# Recognition of a bacterial plasmid stabilization protein by an antibody Fv

The starting design is an antibody Fv that sits against a largely helical face of its target, a bacterial plasmid stabilization protein.

Target sequence: MTYAVQILPVAARAIRKLSPEAKRRVQAMIELLEDDPRPPAAKKLTARPEWRVRSGDYRLLYRIEDAVLTVTIVDAGHRREIYR

Starting design: VH: EVQLVESGGGLVQPGGSLRLSCAASGFNFSTKYMNWVRQAPGKGLEWVGEILNELMEYTTHYAESVKGRFTISRDDSKNSLYLQMNSLKTEDTAVYYCARLFVGLSTRGRLGTYMDPWGQGTTVTVSS VL: DIVMTQTPLSLSVTPGQPASISCKSSQSLLNSDGGAYLNWVLQKPGQSPQRLIYEVSNRASGVPDRFSGSGSGTDFTLKISRVEAEDVGVYYCMQMLGDPTFGQGTKLEIK

Predicted complex (target, then binder):
Amino acid sequence: MTYAVQILPVAARAIRKLSPEAKRRVQAMIELLEDDPRPPAAKKLTARPEWRVRSGDYRLLYRIEDAVLTVTIVDAGHRREIYR
Amino acid sequence: EVQLVESGGGLVQPGGSLRLSCAASGFNFSTKYMNWVRQAPGKGLEWVGEILNELMEYTTHYAESVKGRFTISRDDSKNSLYLQMNSLKTEDTAVYYCARLFVGLSTRGRLGTYMDPWGQGTTVTVSS
Amino acid sequence: DIVMTQTPLSLSVTPGQPASISCKSSQSLLNSDGGAYLNWVLQKPGQSPQRLIYEVSNRASGVPDRFSGSGSGTDFTLKISRVEAEDVGVYYCMQMLGDPTFGQGTKLEIK
Repeated sequence: MTYAVQILPVAARAIRKLSPEAKRRVQAMIELLEDDPRPPAAKKLTARPEWRVRSGDYRLLYRIEDAVLTVTIVDAGHRREIYR
Repeated sequence: EVQLVESGGGLVQPGGSLRLSCAASGFNFSTKYMNWVRQAPGKGLEWVGEILNELMEYTTHYAESVKGRFTISRDDSKNSLYLQMNSLKTEDTAVYYCARLFVGLSTRGRLGTYMDPWGQGTTVTVSS
Repeated sequence: DIVMTQTPLSLSVTPGQPASISCKSSQSLLNSDGGAYLNWVLQKPGQSPQRLIYEVSNRASGVPDRFSGSGSGTDFTLKISRVEAEDVGVYYCMQMLGDPTFGQGTKLEIK
């Protein structure tokens, strides 16, 4: 199954501020989630509806809606900054 | 079959302009980041620049050697990537390749990025 | 820009013998998950560049297992355990931590 990926405006703005290297890592994570929204590298977050996936020093927070085959990116950035 | 085909190369005088095209087929072009890389005669590979996708507002980045003179664009409805080259210098003489950013999953479960595929290249000669 | 330095720049190998190519970066390519932003690219005679190794040691699809990559930080190595005639060409290391940059290339020939 292939999932559509949507990005909230706040997440899109955060991604656009990242370095070119970070944007390549974000692209890699998005392509992974389109193919499998629950890959082995992903983690369901405790006490939140979001999931997290990482590549290098960067991560995405996202939500999964299986009924409409959609992943929504709610945040992105350096792994230490995403919880702020 | 996944394929990239460059065209538009030729002979041009210093200070001139040229526009290269890269036609993509066999994959979903509109979601991919794309690159231009060049190779001067008898020399190694040099990255020229990149263009991101619609999600990233088609942001472009360029090597310092071409910044301000070259412009990368794309038309997703035509599966095409472009390189507009202005104020050409003899140093810009090269074979120009387009290449797709590709995502691979490593055996240790990490995501890797590299360029695949590359086109066949198109030759630009800047000479008086 | 991150400078990539390859040695040797040219290499002649008897078929069936091993080959080794060194690549050094001007700064660490290490990421926090233990990998590094280092790829290898092959350009066979008269052809465009093609994928070989990504993330230091991972063979791209279709690459024979006689090719292996290793290294970390700033020092990387590509090895071919037994060189075959089809392996001739120019090998480039490439970093993708910053704007992509390539080593000078190592030309592999059969003697």

All structures and binding outcomes here are computed, and none comes from an experiment. Numbering is sequential along each chain. Binder residues are marked VH or VL, and unmarked residues belong to the target.

At the centre of the site, VH Glu50 forms a salt bridge with Arg24, which also hydrogen-bonds to the backbone of VL Met96 and VL Gly98. VH Leu111, in CDR-H3, covers a mostly nonpolar patch around Ala28, Met29 and Leu32. On the flanks, CDR-H2 reaches Ile7 and Ile15, while CDR-L1 meets the loop at Gly56 and Asp57.

Each mutant is made from, and compared with, the incumbent: the best design so far.

## VH Leu111Ile/VL Tyr37Leu

VH Leu111 touches Ala28, Met29, Leu32 and Ser55, and its backbone hydrogen-bonds to Arg25. VL Tyr37 lies against Glu21 and Arg25, hydrogen-bonding to the former. Predicted affinity falls, and the starting design stays. Isoleucine covers the same patch without the backbone bond, while the new leucine reaches only Arg25. Either loss could contribute.

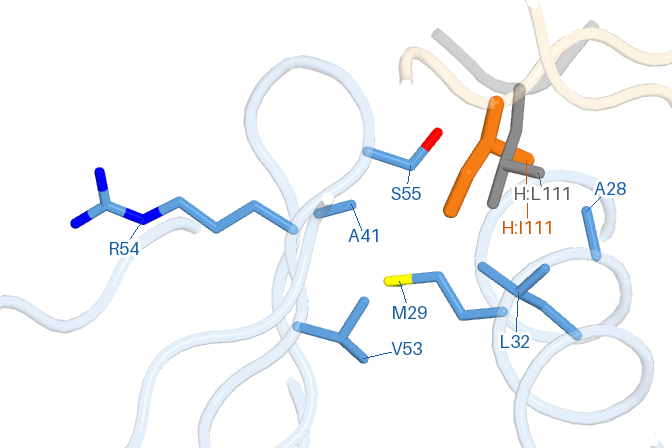
VH Leu111Ile, with the old side chain gray, the new one orange, and target residues including Ala28, Met29, Leu32 and Ser55 blue. These views use one predicted model apiece and draw its polar contacts as dashes; the text counts only contacts that most of the models share.

## VH Met56Val/VL Asn31Thr

VH Met56 rests on Ile15, and VL Asn31 on Gly56. The predicted effect is strongly negative, and the mutant cannot be placed reliably on the target. Both swaps introduce branching next to the backbone, which may disturb the loops, but their effects cannot be separated.

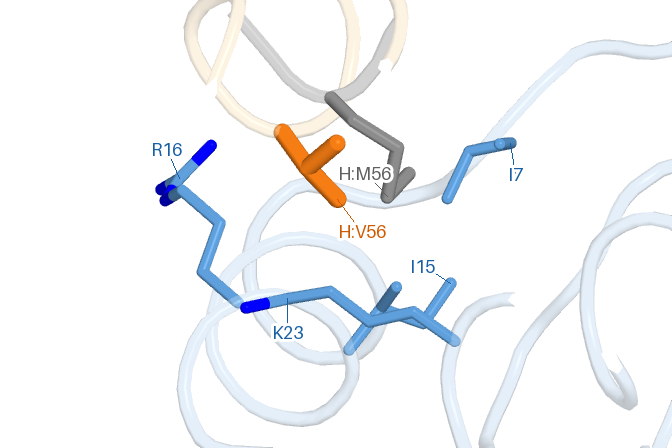
VH Met56Val with target Ile7, Ile15, Arg16 and Lys23.

## VL Gly98Asp

VL Gly98, in CDR-L3, hydrogen-bonds to Arg24 through its backbone. Predicted affinity falls sharply, leaving no dependable picture of the complex. Although aspartate might seem a natural partner for arginine, this position probably needs the small size or backbone freedom of glycine.

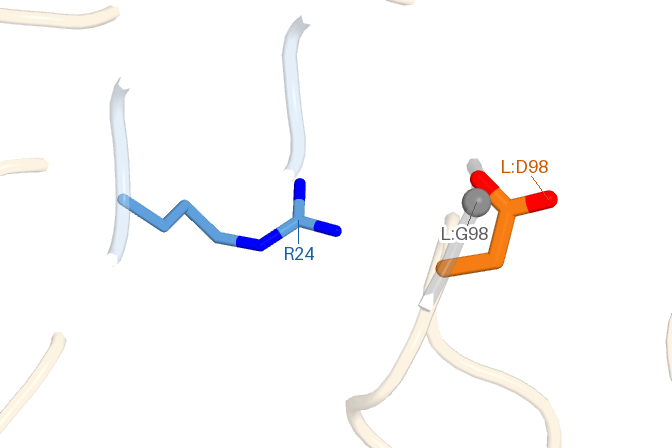
VL Gly98Asp beside target Arg24.

## VH Glu54Lys/VH Leu111Pro

VH Glu54, in CDR-H2, has no lasting contact with the target, whereas VH Leu111 covers the nonpolar patch and bonds to Arg25. Predicted affinity rises, and both swaps pass into the new incumbent.

Lysine finds no steady partner either, and proline keeps the patch but gives up the backbone bond, so the contacts do not explain the gain. Proline may stiffen CDR-H3, or the charge reversal may act at a distance.

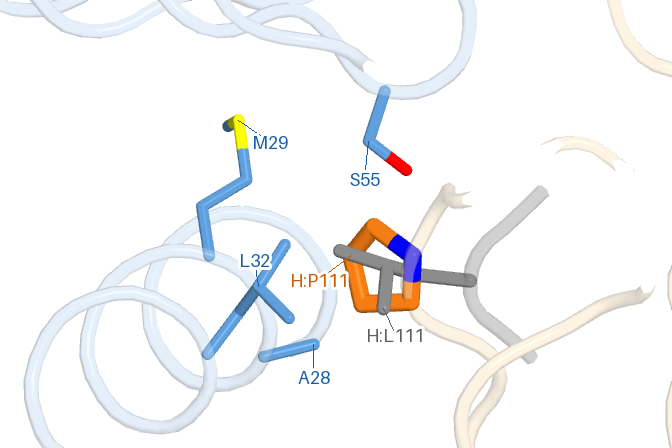
VH Leu111Pro with target Ala28, Met29, Leu32 and Ser55.

## VH Pro111Trp

VH Pro111 sits against Ala28, Met29, Leu32 and Ser55. With tryptophan, the predicted effect is negative. The indole touches the same residues, VH Lys32 settles against Glu31, and VL Ser32 gains a hydrogen bond to Arg79. These additions bring no net benefit, perhaps because so large a ring fits the patch awkwardly.

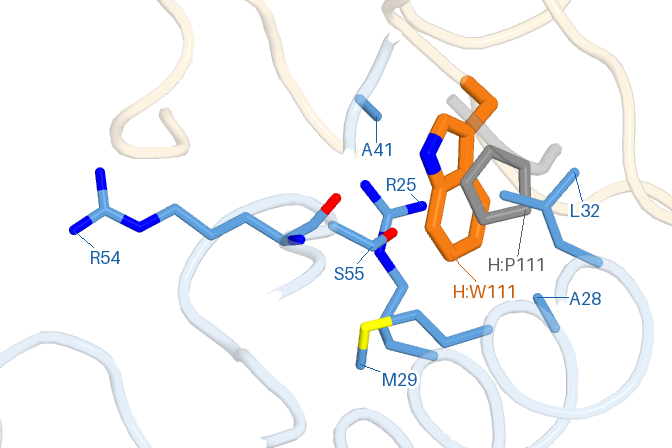
VH Pro111Trp among target residues including Ala28, Met29, Leu32 and Ser55.

## VH Met56Asn

In the incumbent, VH Met56 touches Ile15, Arg16 and Lys23. Predicted affinity is essentially unchanged, and methionine stays. Asparagine retains only Lys23, and VH Glu57 loses its salt bridge to Arg16. Meanwhile VH Leu55 picks up Ala12 and Ile15, which may compensate for the shorter side chain next door.

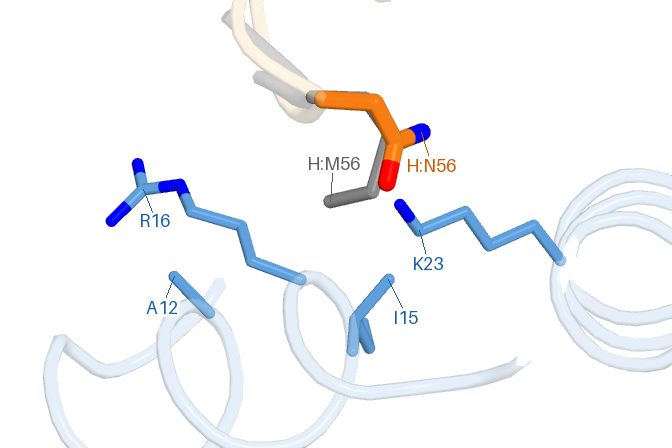
VH Met56Asn with target Ala12, Ile15, Arg16 and Lys23.

## VH Pro111Asp

The ring of VH Pro111 lies on Ala28, Met29, Leu32 and Ser55. This swap has a large negative predicted effect, and no trustworthy binding geometry emerges. A likely cause is the cost of stripping water from a carboxylate to set it against a mostly nonpolar surface.

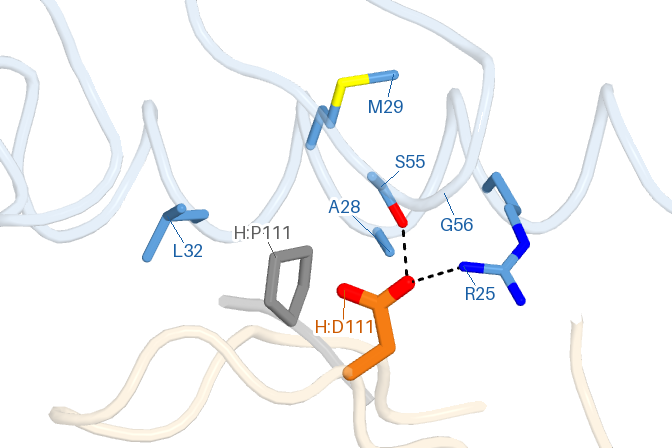
VH Pro111Asp with target Arg25, Ala28, Met29, Leu32, Ser55 and Gly56.

## VH Lys32His/VL Ser32Asn

VH Lys32, in CDR-H1, forms a salt bridge with Glu31, while VL Ser32 hydrogen-bonds to Asp57 and the backbone of Gly56. Predicted affinity falls steeply, and the placement of the Fv becomes uncertain. A mostly neutral histidine would replace the lysine charge poorly, and asparagine may be too long for the serine's bonds. Neither explanation is tested alone.

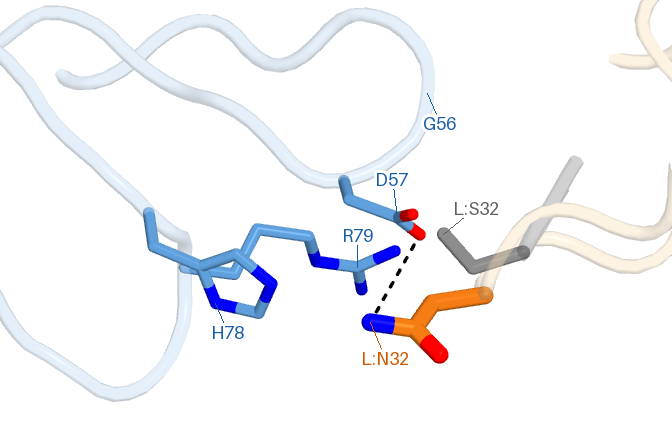
VL Ser32Asn with target Gly56, Asp57, His78 and Arg79.

## VL Tyr37Phe

VL Tyr37 leans on Arg25 in the incumbent, without its original bond to Glu21. The predicted effect is neutral, so tyrosine is retained. Phenylalanine preserves the Arg25 contact, although VH Pro111 slips away from Met29 and Ser55. The hydroxyl appears dispensable in this background.

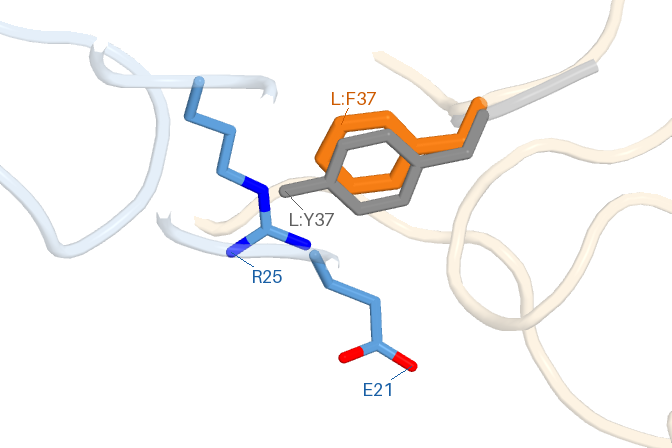
VL Tyr37Phe beside target Glu21 and Arg25.

## VH Lys32Asn/VH Pro111His

VH Lys32 pairs with Glu31, and VH Pro111 occupies the nonpolar patch. Together the swaps produce a large fall in predicted affinity. The complex is too uncertain for contacts to be assigned. Removing the charge and placing a polar ring on the patch are both plausible causes.

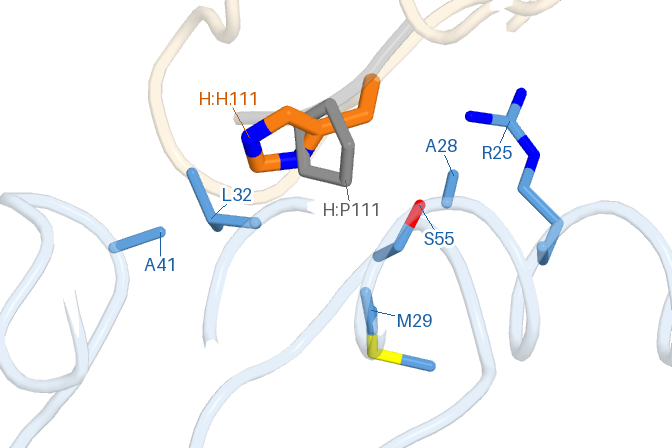
VH Pro111His among target residues including Ala28, Met29, Leu32 and Ser55.

## VH Leu101Gly

VH Leu101, at the base of CDR-H3, touches Arg24. Predicted affinity rises markedly, and this mutant becomes the incumbent.

Glycine makes no persistent contact, and VH Tyr33 loses both its hydrogen bond and its packing with Lys23. These losses do not account for the improvement. Possibly the leucine crowds Arg24 or the neighbouring loops, and its removal lets the interface settle.

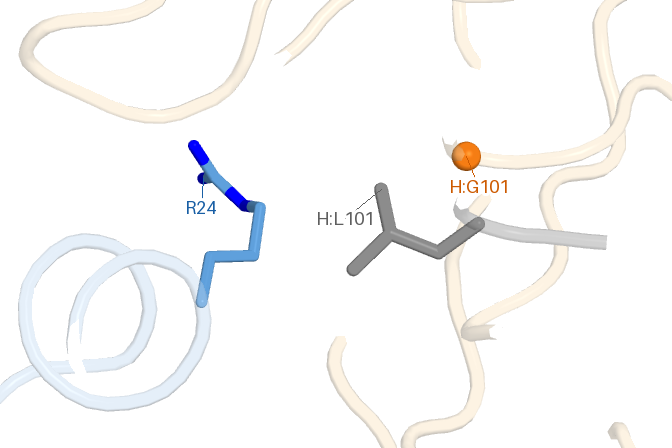
VH Leu101Gly beside target Arg24.

## VH Met56His/VH Pro111Phe

VH Met56 now touches Ile15, Lys23, Val26 and Gln27. VH Pro111 covers Ala28, Met29 and Leu32, with a backbone hydrogen bond to Ser55. The predicted effect is strongly negative.

The Fv shifts, with histidine keeping only Lys23 and phenylalanine moving onto Arg24 and Arg25. VH Leu105 loses Leu32, while new contacts form with Glu21, Glu31 and Glu34. Losing nonpolar contact in both regions probably outweighs these additions, though either swap could drive the shift.

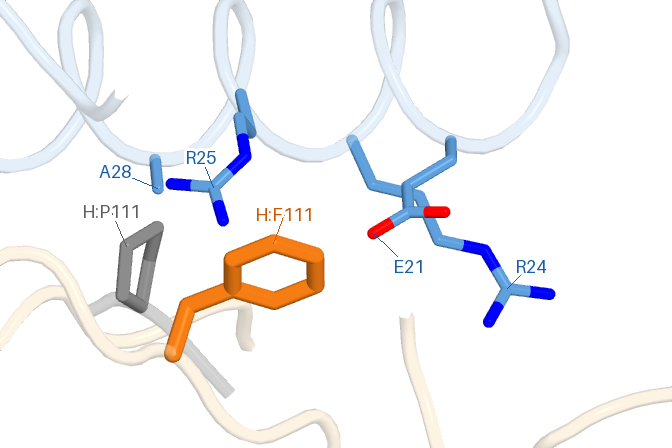
VH Pro111Phe with target Glu21, Arg24, Arg25 and Ala28, the old binder superimposed on the new pose.

## VL Asp33His

VL Asp33, in CDR-L1, hydrogen-bonds to the backbone of Gly56. Predicted affinity holds level, and the incumbent stands. Histidine instead lies against Glu21 and Arg25 and hydrogen-bonds to both. The backbone of VL Leu97 gains a bond to Arg24, while VH Leu105 leaves Leu32. Gains and losses seem to cancel.

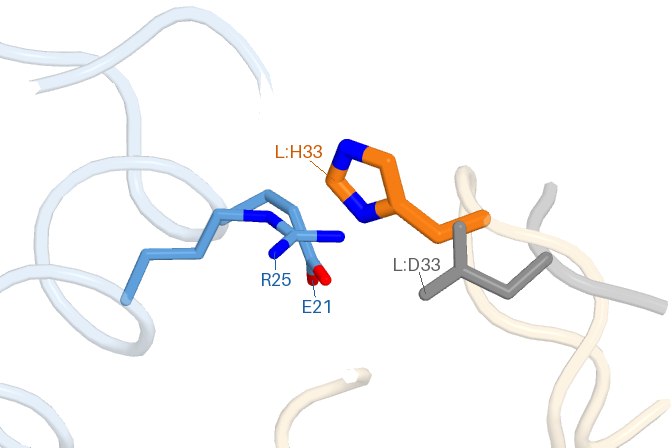
VL Asp33His with target Glu21 and Arg25, the old binder superimposed on the new pose.

## VL Asp33Ser

Serine replaces the same VL Asp33, the partner of the Gly56 backbone. There is no appreciable change in predicted affinity, and aspartate stays. The Fv shifts, and serine bonds to Arg25. VL Tyr37 bonds to Glu21 and touches Arg24, the VL Leu97 backbone bonds to Arg24, and VH Leu105 loses Leu32. Having alternative polar partners nearby may make this position tolerant.

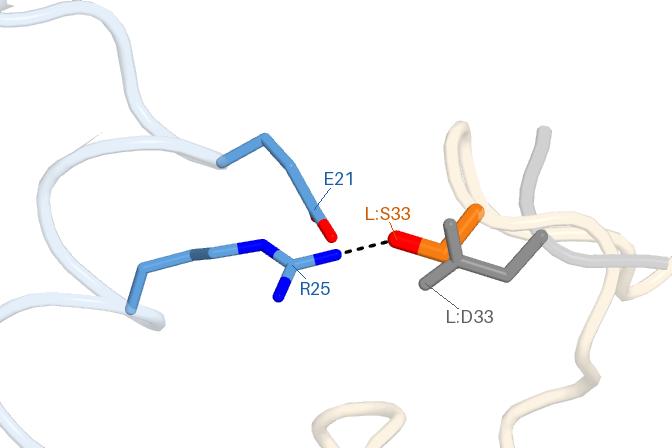
VL Asp33Ser with target Glu21 and Arg25, the old binder superimposed on the new pose.

## VH Asn53Pro

VH Asn53, in CDR-H2, rests against Gln27 and bonds to it through the backbone. The predicted effect is positive, and the swap is carried forward. Proline touches Gln27 without that bond, while VH Leu52 gains contact with Gln27 and VH Leu55 with Ile30. The ring may hold the loop in a shape that presents both leucines better.

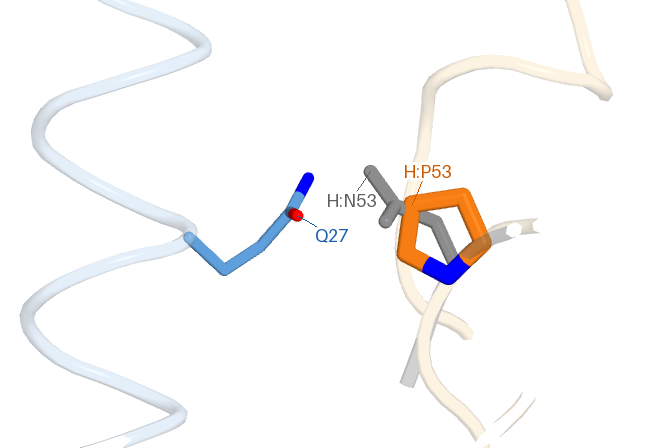
VH Asn53Pro beside target Gln27.

## VH Pro111Leu

This swap restores the starting residue where VH Pro111 meets Ala28, Met29, Leu32 and Ser55. Predicted affinity stays about the same, and proline remains. Leucine covers the same patch and regains its backbone bond to Arg25. VL Met96 loses its own bond to that arginine, and VH Met56 gains Gln27.

The tie suggests that VH Glu54Lys may have contributed to the earlier joint gain, but the background has changed and that swap is never tested alone.

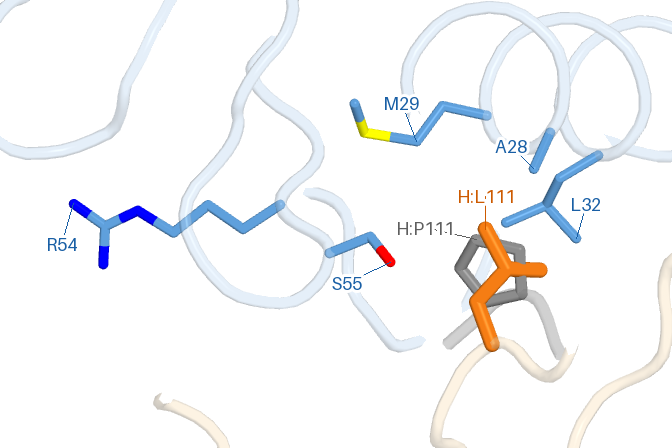
VH Pro111Leu with target Ala28, Met29, Leu32, Arg54 and Ser55.

## VH Glu57Asp/VH Val103Trp

VH Glu57 lies along Arg16 and forms a salt bridge with it, while VH Val103 touches Ala28 and Glu31. Predicted affinity falls heavily, with no reliable arrangement of the complex. Aspartate may be too short for the salt bridge, or tryptophan too bulky for the space against the helix.

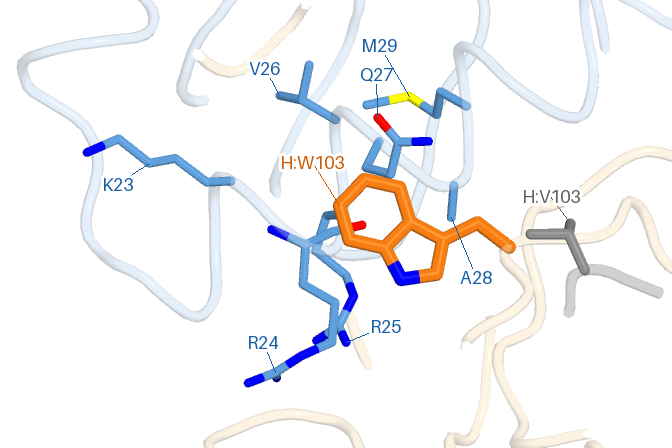
VH Val103Trp with target residues Lys23 to Met29, the mutant superimposed on the earlier design's pose.

## The resulting design: VH Asn53Pro/Glu54Lys/Leu101Gly/Leu111Pro

The best design of the series carries these four VH swaps and an unchanged VL. Its predicted affinity is far above that of the start, and its interface is modelled with confidence.

Final design: VH: EVQLVESGGGLVQPGGSLRLSCAASGFNFSTKYMNWVRQAPGKGLEWVGEILPKLMEYTTHYAESVKGRFTISRDDSKNSLYLQMNSLKTEDTAVYYCARGFVGLSTRGRPGTYMDPWGQGTTVTVSS VL: DIVMTQTPLSLSVTPGQPASISCKSSQSLLNSDGGAYLNWVLQKPGQSPQRLIYEVSNRASGVPDRFSGSGSGTDFTLKISRVEAEDVGVYYCMQMLGDPTFGQGTKLEIK

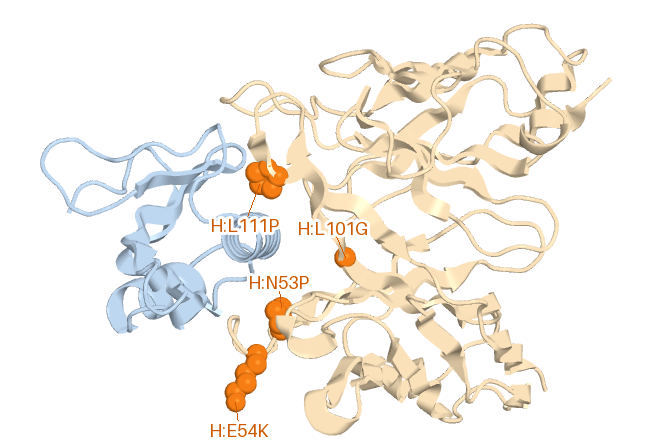
The whole final complex, with the target pale blue, the binder pale orange, and side chains that differ from the start as orange spheres.

## What the target wants from a binder

The predictions favor polar partners for the central arginines. VH Glu50 supplies a carboxylate for Arg24, the backbone of VL residues 96 to 98 bonds to Arg24 and Arg25, and either tyrosine or phenylalanine at VL 37 rests on Arg25. Further out, VH Glu57 pairs with Arg16, and VL Ser32 bonds to Asp57 and Arg79.

Around this centre they favor nonpolar side chains of moderate size. Proline or leucine at VH 111 covers the patch at Ala28, Met29 and Leu32, supported by VH Val103 and VH Leu105, while VH Leu55 meets Val5, Ile7 and Ile30. The clearest individual gains come from glycine at VH 101 and proline at VH 53, probably through room and loop shape. VL 33 accepts aspartate, histidine or serine, and VH 56 accepts methionine or asparagine.

The predictions argue against aspartate at VL 98 and against aspartate or tryptophan at VH 111. The other unfavorable swaps, including those at VH Lys32 and VH Val103, occur only in pairs, so the warning applies to those combinations.